# Side-chain substitutions in a minibinder against CwlO

An arginine, long, flexible and positively charged, marks one end of the site studied here on the CwlO protein from Lactobacillaceae. Beside it runs a largely helical surface of nonpolar side chains, bordered by acidic and polar ones. The binder is a 74-residue minibinder that faces this surface with its third and fourth helices. Every structure and every effect on binding described here comes from computation, and none has been measured.

Target sequence, possibly one domain of the protein: MVTSIGRMAVALCELVIDTGTSLVGHSPYVWGGGRNSWSIAARQFDCSSFVRWCFANSGVFAGNVGDAVTYSQTSLGQGVPWSNIRRGDIFFMDHIGHVGIYLGGQYFLHDSPSSPTGGVGVSRLSDVVDRDDRAYAVPWYDIVDGVVRRLV

Starting binder sequence: MREERREVMRRLKTATRDEAYRLLAAYFEATGDEEGLRELDELYDIAAGLDPARQRRLFRLWLRGAGDDPDDEV

In silico complex, binder last:
Amino acid sequence: MVTSIGRMAVALCELVIDTGTSLVGHSPYVWGGGRNSWSIAARQFDCSSFVRWCFANSGVFAGNVGDAVTYSQTSLGQGVPWSNIRRGDIFFMDHIGHVGIYLGGQYFLHDSPSSPTGGVGVSRLSDVVDRDDRAYAVPWYDIVDGVVRRLV
Amino acid sequence: MREERREVMRRLKTATRDEAYRLLAAYFEATGDEEGLRELDELYDIAAGLDPARQRRLFRLWLRGAGDDPDDEV
């Protein structure tokens, strides 16, 4: 059954992406947000709580969403090589400091002050992101960690 | 089959979880899709944890994948 890709896995991935995409332009980046009922109701998330919210609200996770941090998300689901990344996988950037949902075509859905919306938005891996440790912006693909997790 | 699938897709836009199950079960029984019937049972259980709008969306996304019709709306 794993090799058949099941249309259920595809449908769940698309529901995750649909759920997260609904917040584009309507959900600011708030460090520490998305971990209590009032910030969630206000759609105030950070990178890891946004990802957890997307999956929790799409039938992929059962049980308590709990605190979501990028470090703990590196062990979710199944590990896959970067070269096999597909639409719906989560991947990590900035020394495990940032996480996004891959959309295919080098696009990803994430919650970041550096996204096109300043919050939940879609970025391309070739888009640039400011760096604290240098005077110039670099493409997102320069700070990808190579850790990819497949939750569906 | 294509018209039947599109009609099912349209009716799923407003179906409750139980209505969706009955509609999809009838559809897969009529087309002889035993794997579709097995997956439907699992999908029905998953949908119980979702709000009604996401329930409807999940069933429609799943049915789209079953038919491979590029013209289907979700």
């Amino acid at each position: 059954m794993v090799t058949s890709i099941g249309r259920m896995a595809v449908a769940l991935c698309e529901l995750v992406i649909d759920t997260g995409t609904s917040l584009v332009g309507h959900s600011p980046y708030v460090w520490g947000g998305g971990r209590n009922s009032w910030s969630i109701a206000a759609r105030q998330f950070d990178c890891s709580s946004f990802v957890r919210w997307c999956f929790a609200n799409s039938g992929v996770f059962a049980g308590n969403v709990g605190d979501a941090v990028t470090y703990s998300q590196t062990s979710l689901g199944q590990g896959v090589p970067w070269s096999n990344i597909r639409r719906g996988d989560i991947f990590f950037m900035d020394h495990i400091g940032h996480v996004g949902i891959y959309l295919g075509g080098q696009y990803f859905l994430h919650d970041s002050p550096s996204s096109p919306t300043g919050g939940v938005g879609v970025s391309r891996l070739s888009d640039v992101v400011d760096r604290d440790d240098r005077a110039y912006a670099v493409p997102w693909y320069d700070i990808v960690d190579g850790v990819v997790r497949r939750l569906v | 089959m294509r018209e039947e699938r599109r009609e099912v897709m349209r009716r799923l836009k407003t179906a409750t979880r139980d209505e969706a199950y009955r509609l999809l079960a009838a559809y897969f029984e009529a087309t002889g899709d035993e794997e579709g019937l097995r997956e439907l049972d699992e999908l029905y259980d998953i949908a119980a944890g979702l709000d009604p709008a996401r329930q409807r969306r999940l069933f429609r996304l799943w049915l789209r994948g079953a038919g491979d019709d590029p013209d289907d709306e979700v």

All substitutions are in the binder. Each variant is built on and compared with the baseline, the best design up to that point.

## R54F

Binder R54, in helix 4, rests against target L15, T19 and N57 and hydrogen-bonds to T19. With phenylalanine there, the variant comes out far behind in the prediction. The ring still meets T19 and N57, but the hydrogen bond and the L15 contact are gone. A wholly nonpolar group may be a poor match for this polar edge.

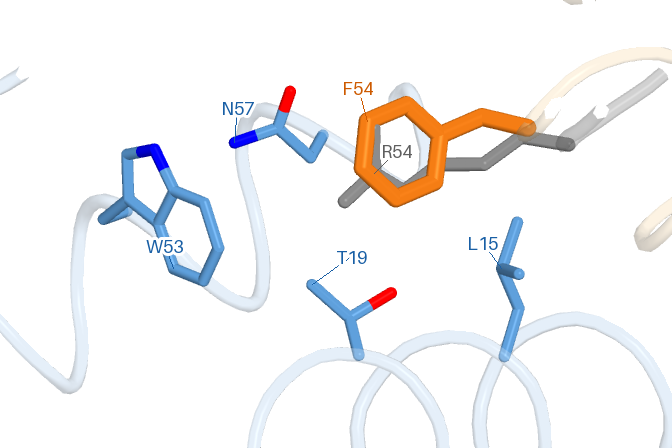
R54F is shown beside target L15, T19, W53 and N57, with the old side chain in gray, the new one in orange and target residues in blue. The close-ups each come from a single predicted structure, whose polar contacts are dashed; the text counts only contacts that most of the models share.

## E42Q + G65A

In helix 3, E42 lies against target M8, while G65 in helix 4 only grazes target R7. The pair comes out ahead in the prediction and becomes the baseline. Q42 keeps the M8 contact, and the methyl group of A65 meets R7 and V10. Alanine plausibly fills a small gap and steadies the helix, although the loss of charge at position 42 could also contribute.

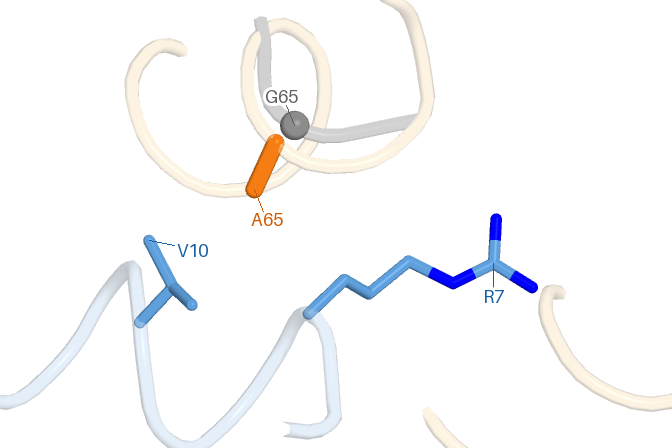
G65A is shown with target R7 and V10.

## Q42L + L58R

Binder Q42 touches target M8, and L58 in helix 4 sits among target A11, L12 and L15. The prediction puts this variant far behind, with no reliable bound arrangement. Burying a charge in that nonpolar patch is the likely problem, but Q42L cannot be excluded.

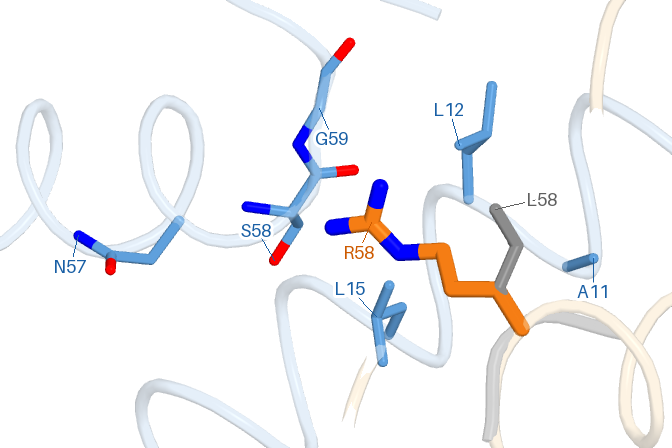
L58R is overlaid on the earlier design's pose, near target A11, L12, L15, N57, S58 and G59.

## R54Y

In the current baseline, R54 touches target N57 and hydrogen-bonds to its backbone and to T19. Tyrosine comes out about level in the prediction, and the baseline stands. Y54 lies against T19 and N57 without either hydrogen bond, and binder I46 loses contact with target G59. Its hydroxyl may suit this edge, but the contacts do not explain why it fares so differently from phenylalanine, which was tested on an earlier baseline.

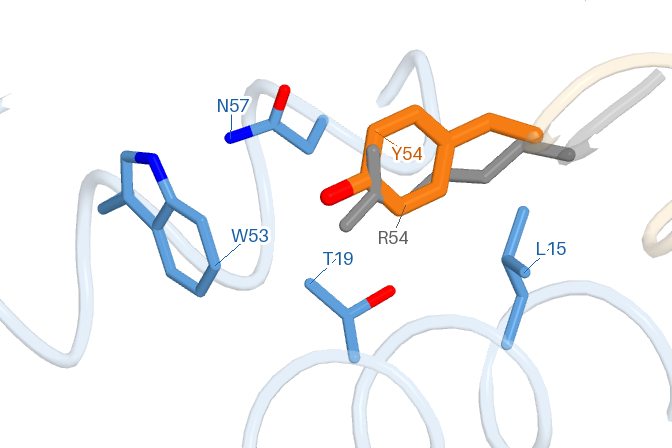
R54Y is shown with target L15, T19, W53 and N57.

## R57W + L58P

Binder R57, in helix 4, leans on target L15 and forms a salt bridge with D18; its neighbor L58 covers target A11, L12 and L15. This combination falls far behind in the prediction and yields no trustworthy complex. Tryptophan cannot form the salt bridge, and proline probably distorts the helix, so either could be responsible.

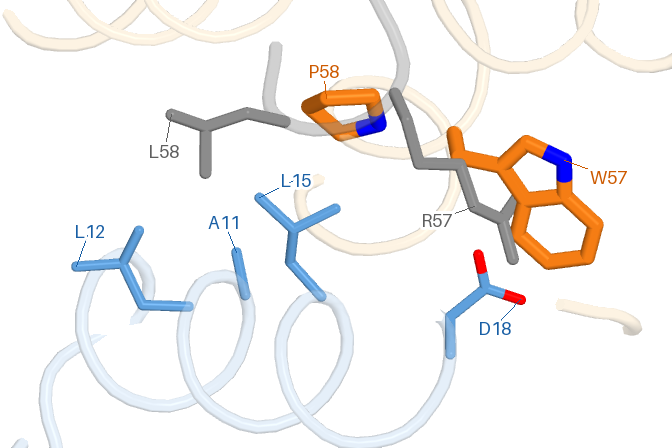
R57W and L58P are shown with target A11, L12, L15 and D18.

## D41Q + R54T

D41 in helix 3 has no consistent partner on the target, whereas R54 reaches target T19 and N57. Together the substitutions come out far behind in the prediction, and the binder's placement becomes uncertain. Threonine may be too short to span the gap, and its branching suits helices poorly, though its effect is not isolated.

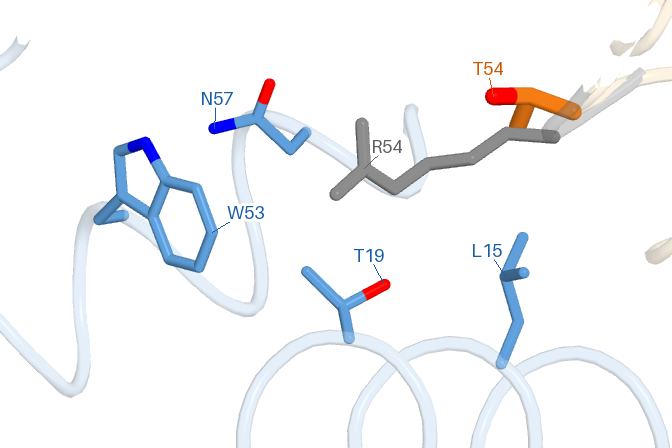
R54T is shown with target L15, T19, W53 and N57.

## R54Q

Glutamine here replaces the arginine that hydrogen-bonds to target T19 and the N57 backbone. It comes out behind in the prediction. Q54 retains the backbone bond but no longer engages T19, and binder I46 loses target G59. Polarity alone seems insufficient at this position; reach probably matters too.

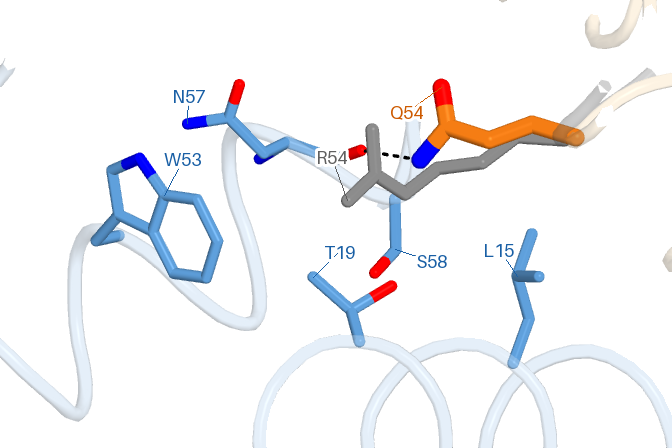
R54Q is shown with target L15, T19, W53, N57 and S58.

## L43P + L61Q

L43 in helix 3 contacts target M8, and L61 in helix 4 lies across target A11, E14 and L15. The variant ends up far behind in the prediction, without a dependable binding geometry. Proline likely disrupts helix 3, while glutamine brings a polar amide onto a mostly nonpolar surface. Their effects cannot be separated.

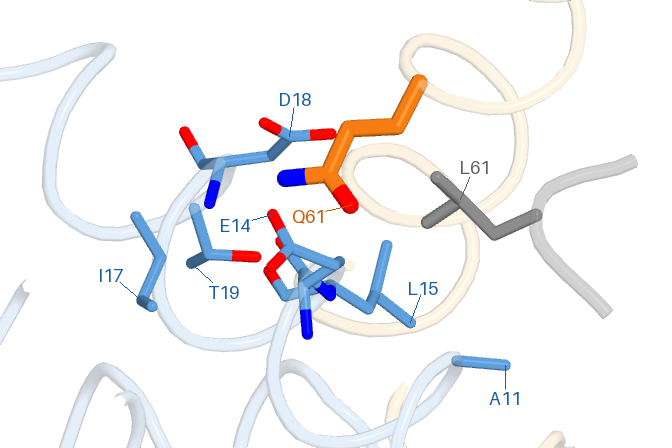
L61Q is overlaid on the earlier design's pose, near target A11, E14, L15, I17, D18 and T19.

## W62F

The indole of W62, in helix 4, rests on target R7 and M8. Phenylalanine comes out ahead in the prediction and is carried forward. F62 keeps both contacts, although binder E39 stops packing against R7 and M8, and binder R54 loses its bond to the target N57 backbone. The smaller ring may fit more comfortably, but the contacts do not account for the gain.

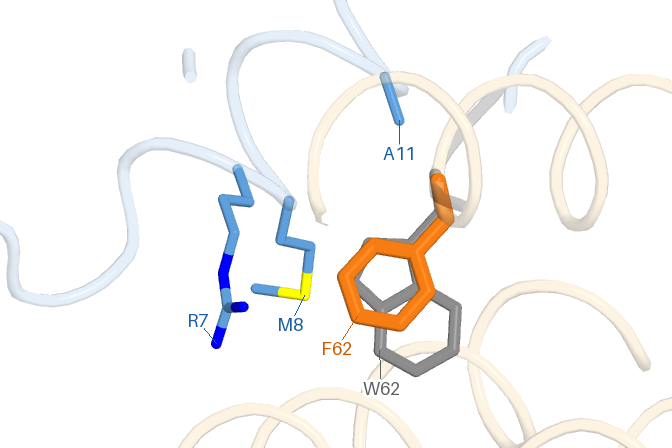
W62F is shown with target R7, M8 and A11.

## L61R + F62V

Binder L61 covers target A11, E14 and L15, and F62 covers R7 and M8. Changing both leaves the variant far behind in the prediction, with no credible docked structure. Although arginine could in principle pair with target E14, the two substitutions together probably remove too much nonpolar surface from the middle of the interface.

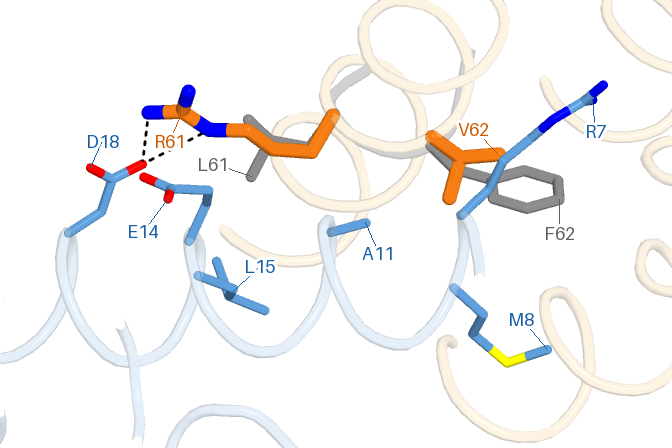
L61R and F62V are shown with target R7, M8, A11, E14, L15 and D18.

## D33S + E39K

D33, in a binder loop, and E39, in helix 3, each form a salt bridge with target R7. In the prediction this variant comes out far behind, and no bound position is well supported. Serine removes one negative charge and lysine reverses the other, which probably turns attraction to R7 into repulsion.

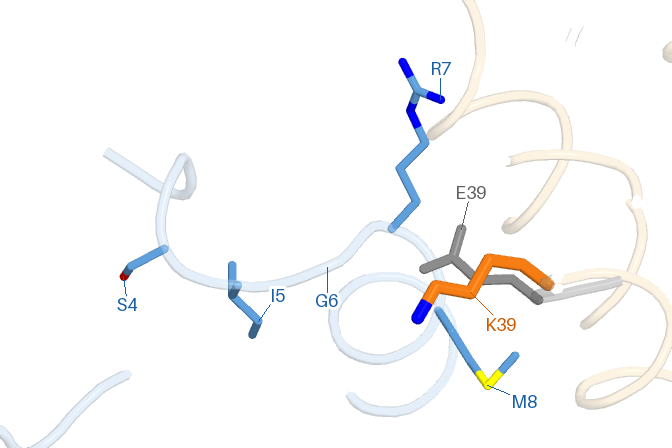
E39K is shown with target S4, I5, G6, R7 and M8.

## E39S + R57F

Binder E39 pairs with target R7, while binder R57 pairs with target D18 and touches L15. The double substitution lands far behind in the prediction. S39 only brushes M8, and F57 lies against L15 and D18 with no charge to offer. Binder E35 takes up a salt bridge with R7, but this apparently does not make up for the lost pairings.

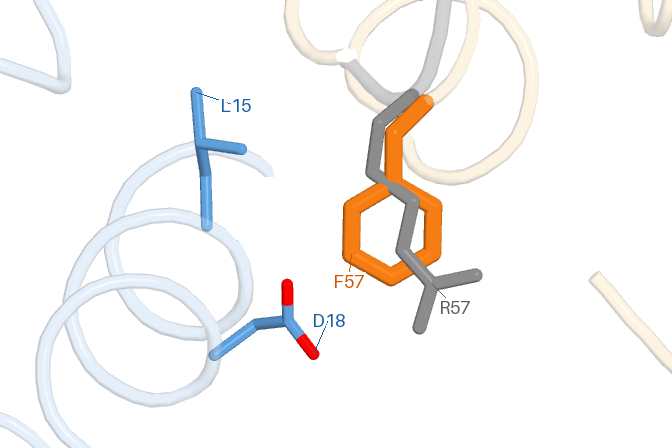
R57F is shown with target L15 and D18.

## A66S + D72E

A66 in helix 4 makes only glancing contact with target R7, and D72 in the binder's tail has no lasting target contact. This variant comes out ahead in the prediction and is the new baseline. S66 sits against R7 and hydrogen-bonds to it, while E72 remains unengaged. Binder F62 now also reaches target A11, and E39 trades its R7 salt bridge for a hydrogen bond to the M8 backbone. The serine hydroxyl is the likelier source of the gain, though it is not tested alone.

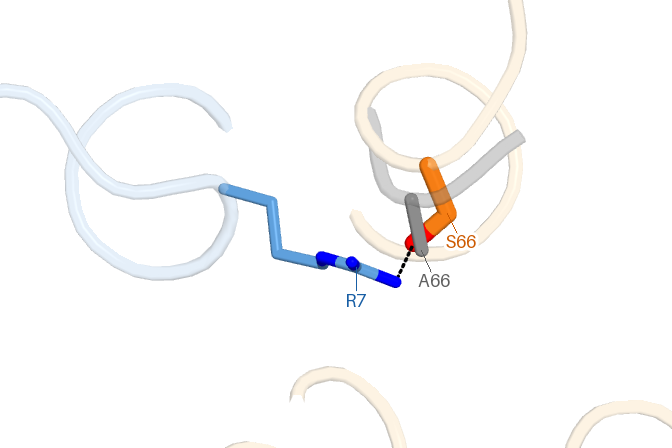
A66S is shown with target R7.

## F62V

Binder F62 now spans target R7, M8 and A11. Valine comes out behind in the prediction. It touches only A11, and the hydrogen bonds from binder S66 and E39 disappear, although E35 gains a salt bridge with R7. Valine is probably too small for the space the phenyl ring fills.

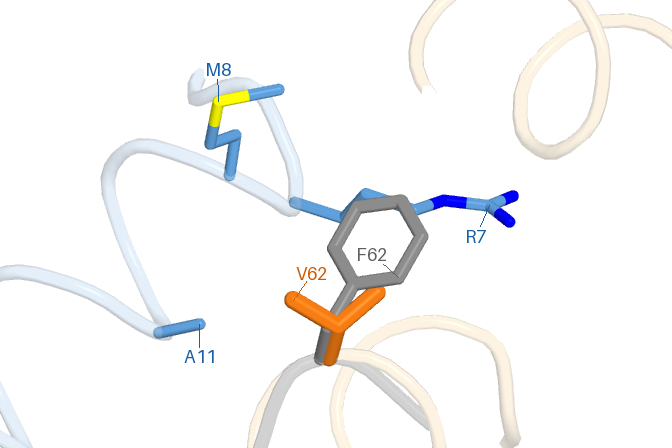
F62V is shown with target R7, M8 and A11.

## E35D

E35, in helix 3, barely reaches target R7. Aspartate finishes roughly even in the prediction and is not adopted. D35 is just as peripheral, as might be expected when a shorter acid replaces one that is hardly engaged.

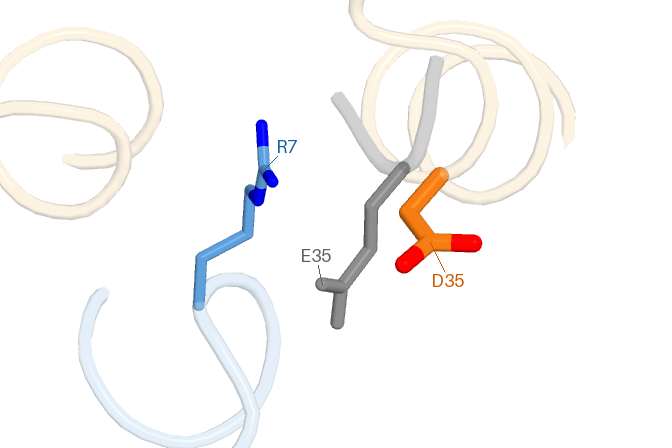
E35D is shown with target R7.

## S66W

Binder S66 touches and hydrogen-bonds to target R7. With tryptophan, the design comes out far behind in the prediction. W66 still touches R7 but makes no hydrogen bond, and binder F62 loses target A11, even as E39 gains contacts with R7 and M8. The large ring may push this part of helix 4 out of place.

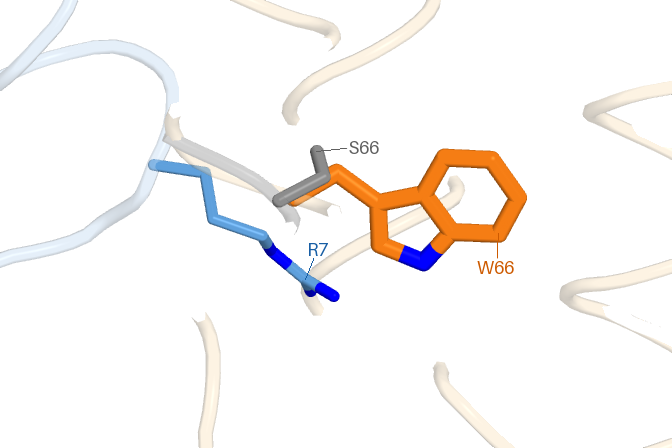
S66W is shown with target R7.

## A65L

The methyl group of binder A65 meets target R7 and V10. The prediction places leucine behind. L65 additionally reaches A11, and binder E39 bonds to the R7 backbone, but S66 loses its hydrogen bond to R7. The extra bulk seems to gain contact at the expense of a neighbor's fit.

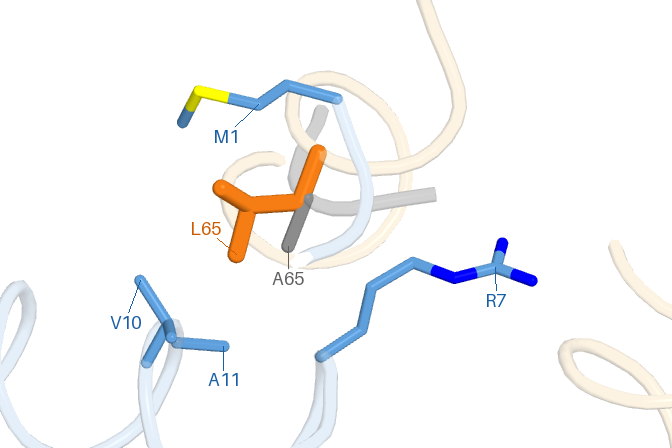
A65L is shown with target M1, R7, V10 and A11.

## E39F + A65L

Binder E39 touches target R7 and bonds to the M8 backbone, and A65 lies against R7 and V10. Together these substitutions come out far behind in the prediction. F39 finds no stable partner, while L65 again adds A11. Binder S66 loses R7 and L61 loses A11, although E35 moves onto R7. Because A65L alone costs less on the same baseline, E39F probably adds a penalty of its own.

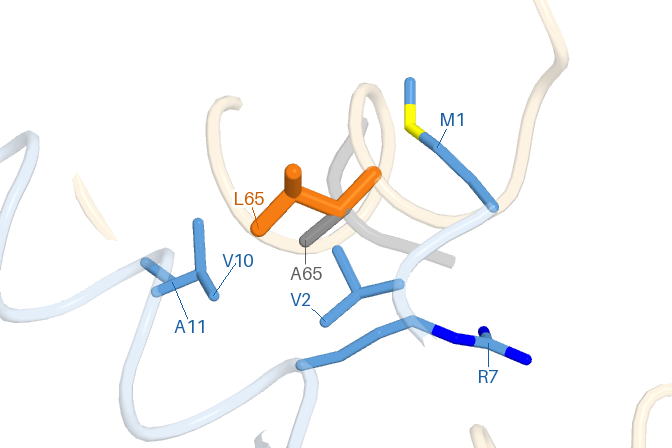
A65L is shown with target M1, V2, R7, V10 and A11.

## G36Q + L50T

G36 in helix 3 skims target R7, and L50, in the following loop, rests on target S58. The variant comes out behind in the prediction. Q36 now presses on R7 and T50 keeps S58. Binder E39 gains contacts with target G6, R7 and M8, but D33 and S66 both lose R7. Glutamine may displace the arginine from those partners, though L50T could share the cost.

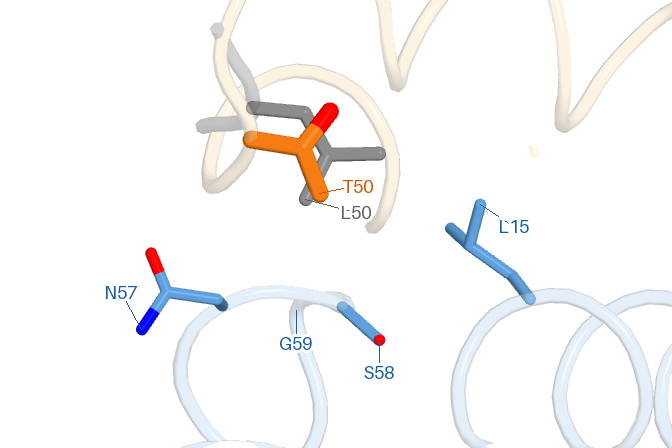
L50T is shown with target L15, N57, S58 and G59.

## The final design

The best design carries E42Q + W62F + G65A + A66S + D72E. It comes out far ahead of the starting binder in the prediction, with a confidently modelled interface.

Final binder sequence: MREERREVMRRLKTATRDEAYRLLAAYFEATGDEEGLRELDQLYDIAAGLDPARQRRLFRLFLRASGDDPDEEV

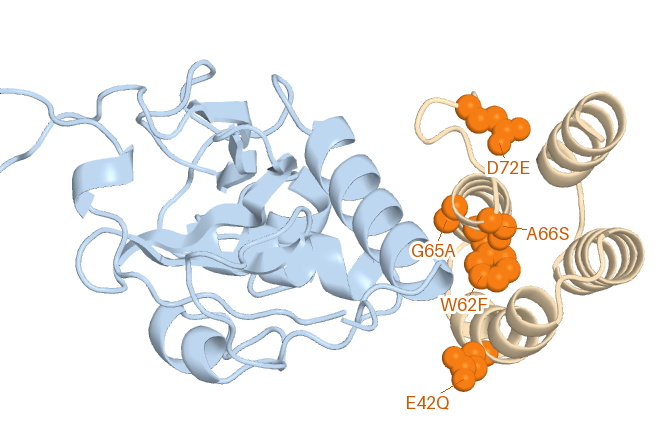
The final complex is shown with the target in pale blue, the binder in pale orange and side chains that differ from the start as orange spheres.

## What the target wants from a binder

The predictions favor a nonpolar center on intact helices. Binder L58 and L61 cover the surface around target A11 and L15, while L43 and Q42 meet M8, I46 meets L12 and L50 meets S58. At position 62, phenylalanine is preferred to both the larger tryptophan and the smaller valine.

Around target R7, they favor acids at binder positions 33 and 39 and small residues at 65 and 66: alanine for close packing and serine for a hydrogen bond. Along the polar border, binder R57 pairs with target D18, and R64, which is never varied, pairs with E14. Position 54 suits arginine reaching toward target T19 and N57, with tyrosine the only comparable alternative tried.

Bulky residues at 65 or 66, and phenylalanine or glutamine at 54, are predicted to weaken binding. Prolines in the contact helices, charged or polar replacements for the central leucines and a positive charge facing R7 also appear best avoided, although that evidence comes from paired substitutions.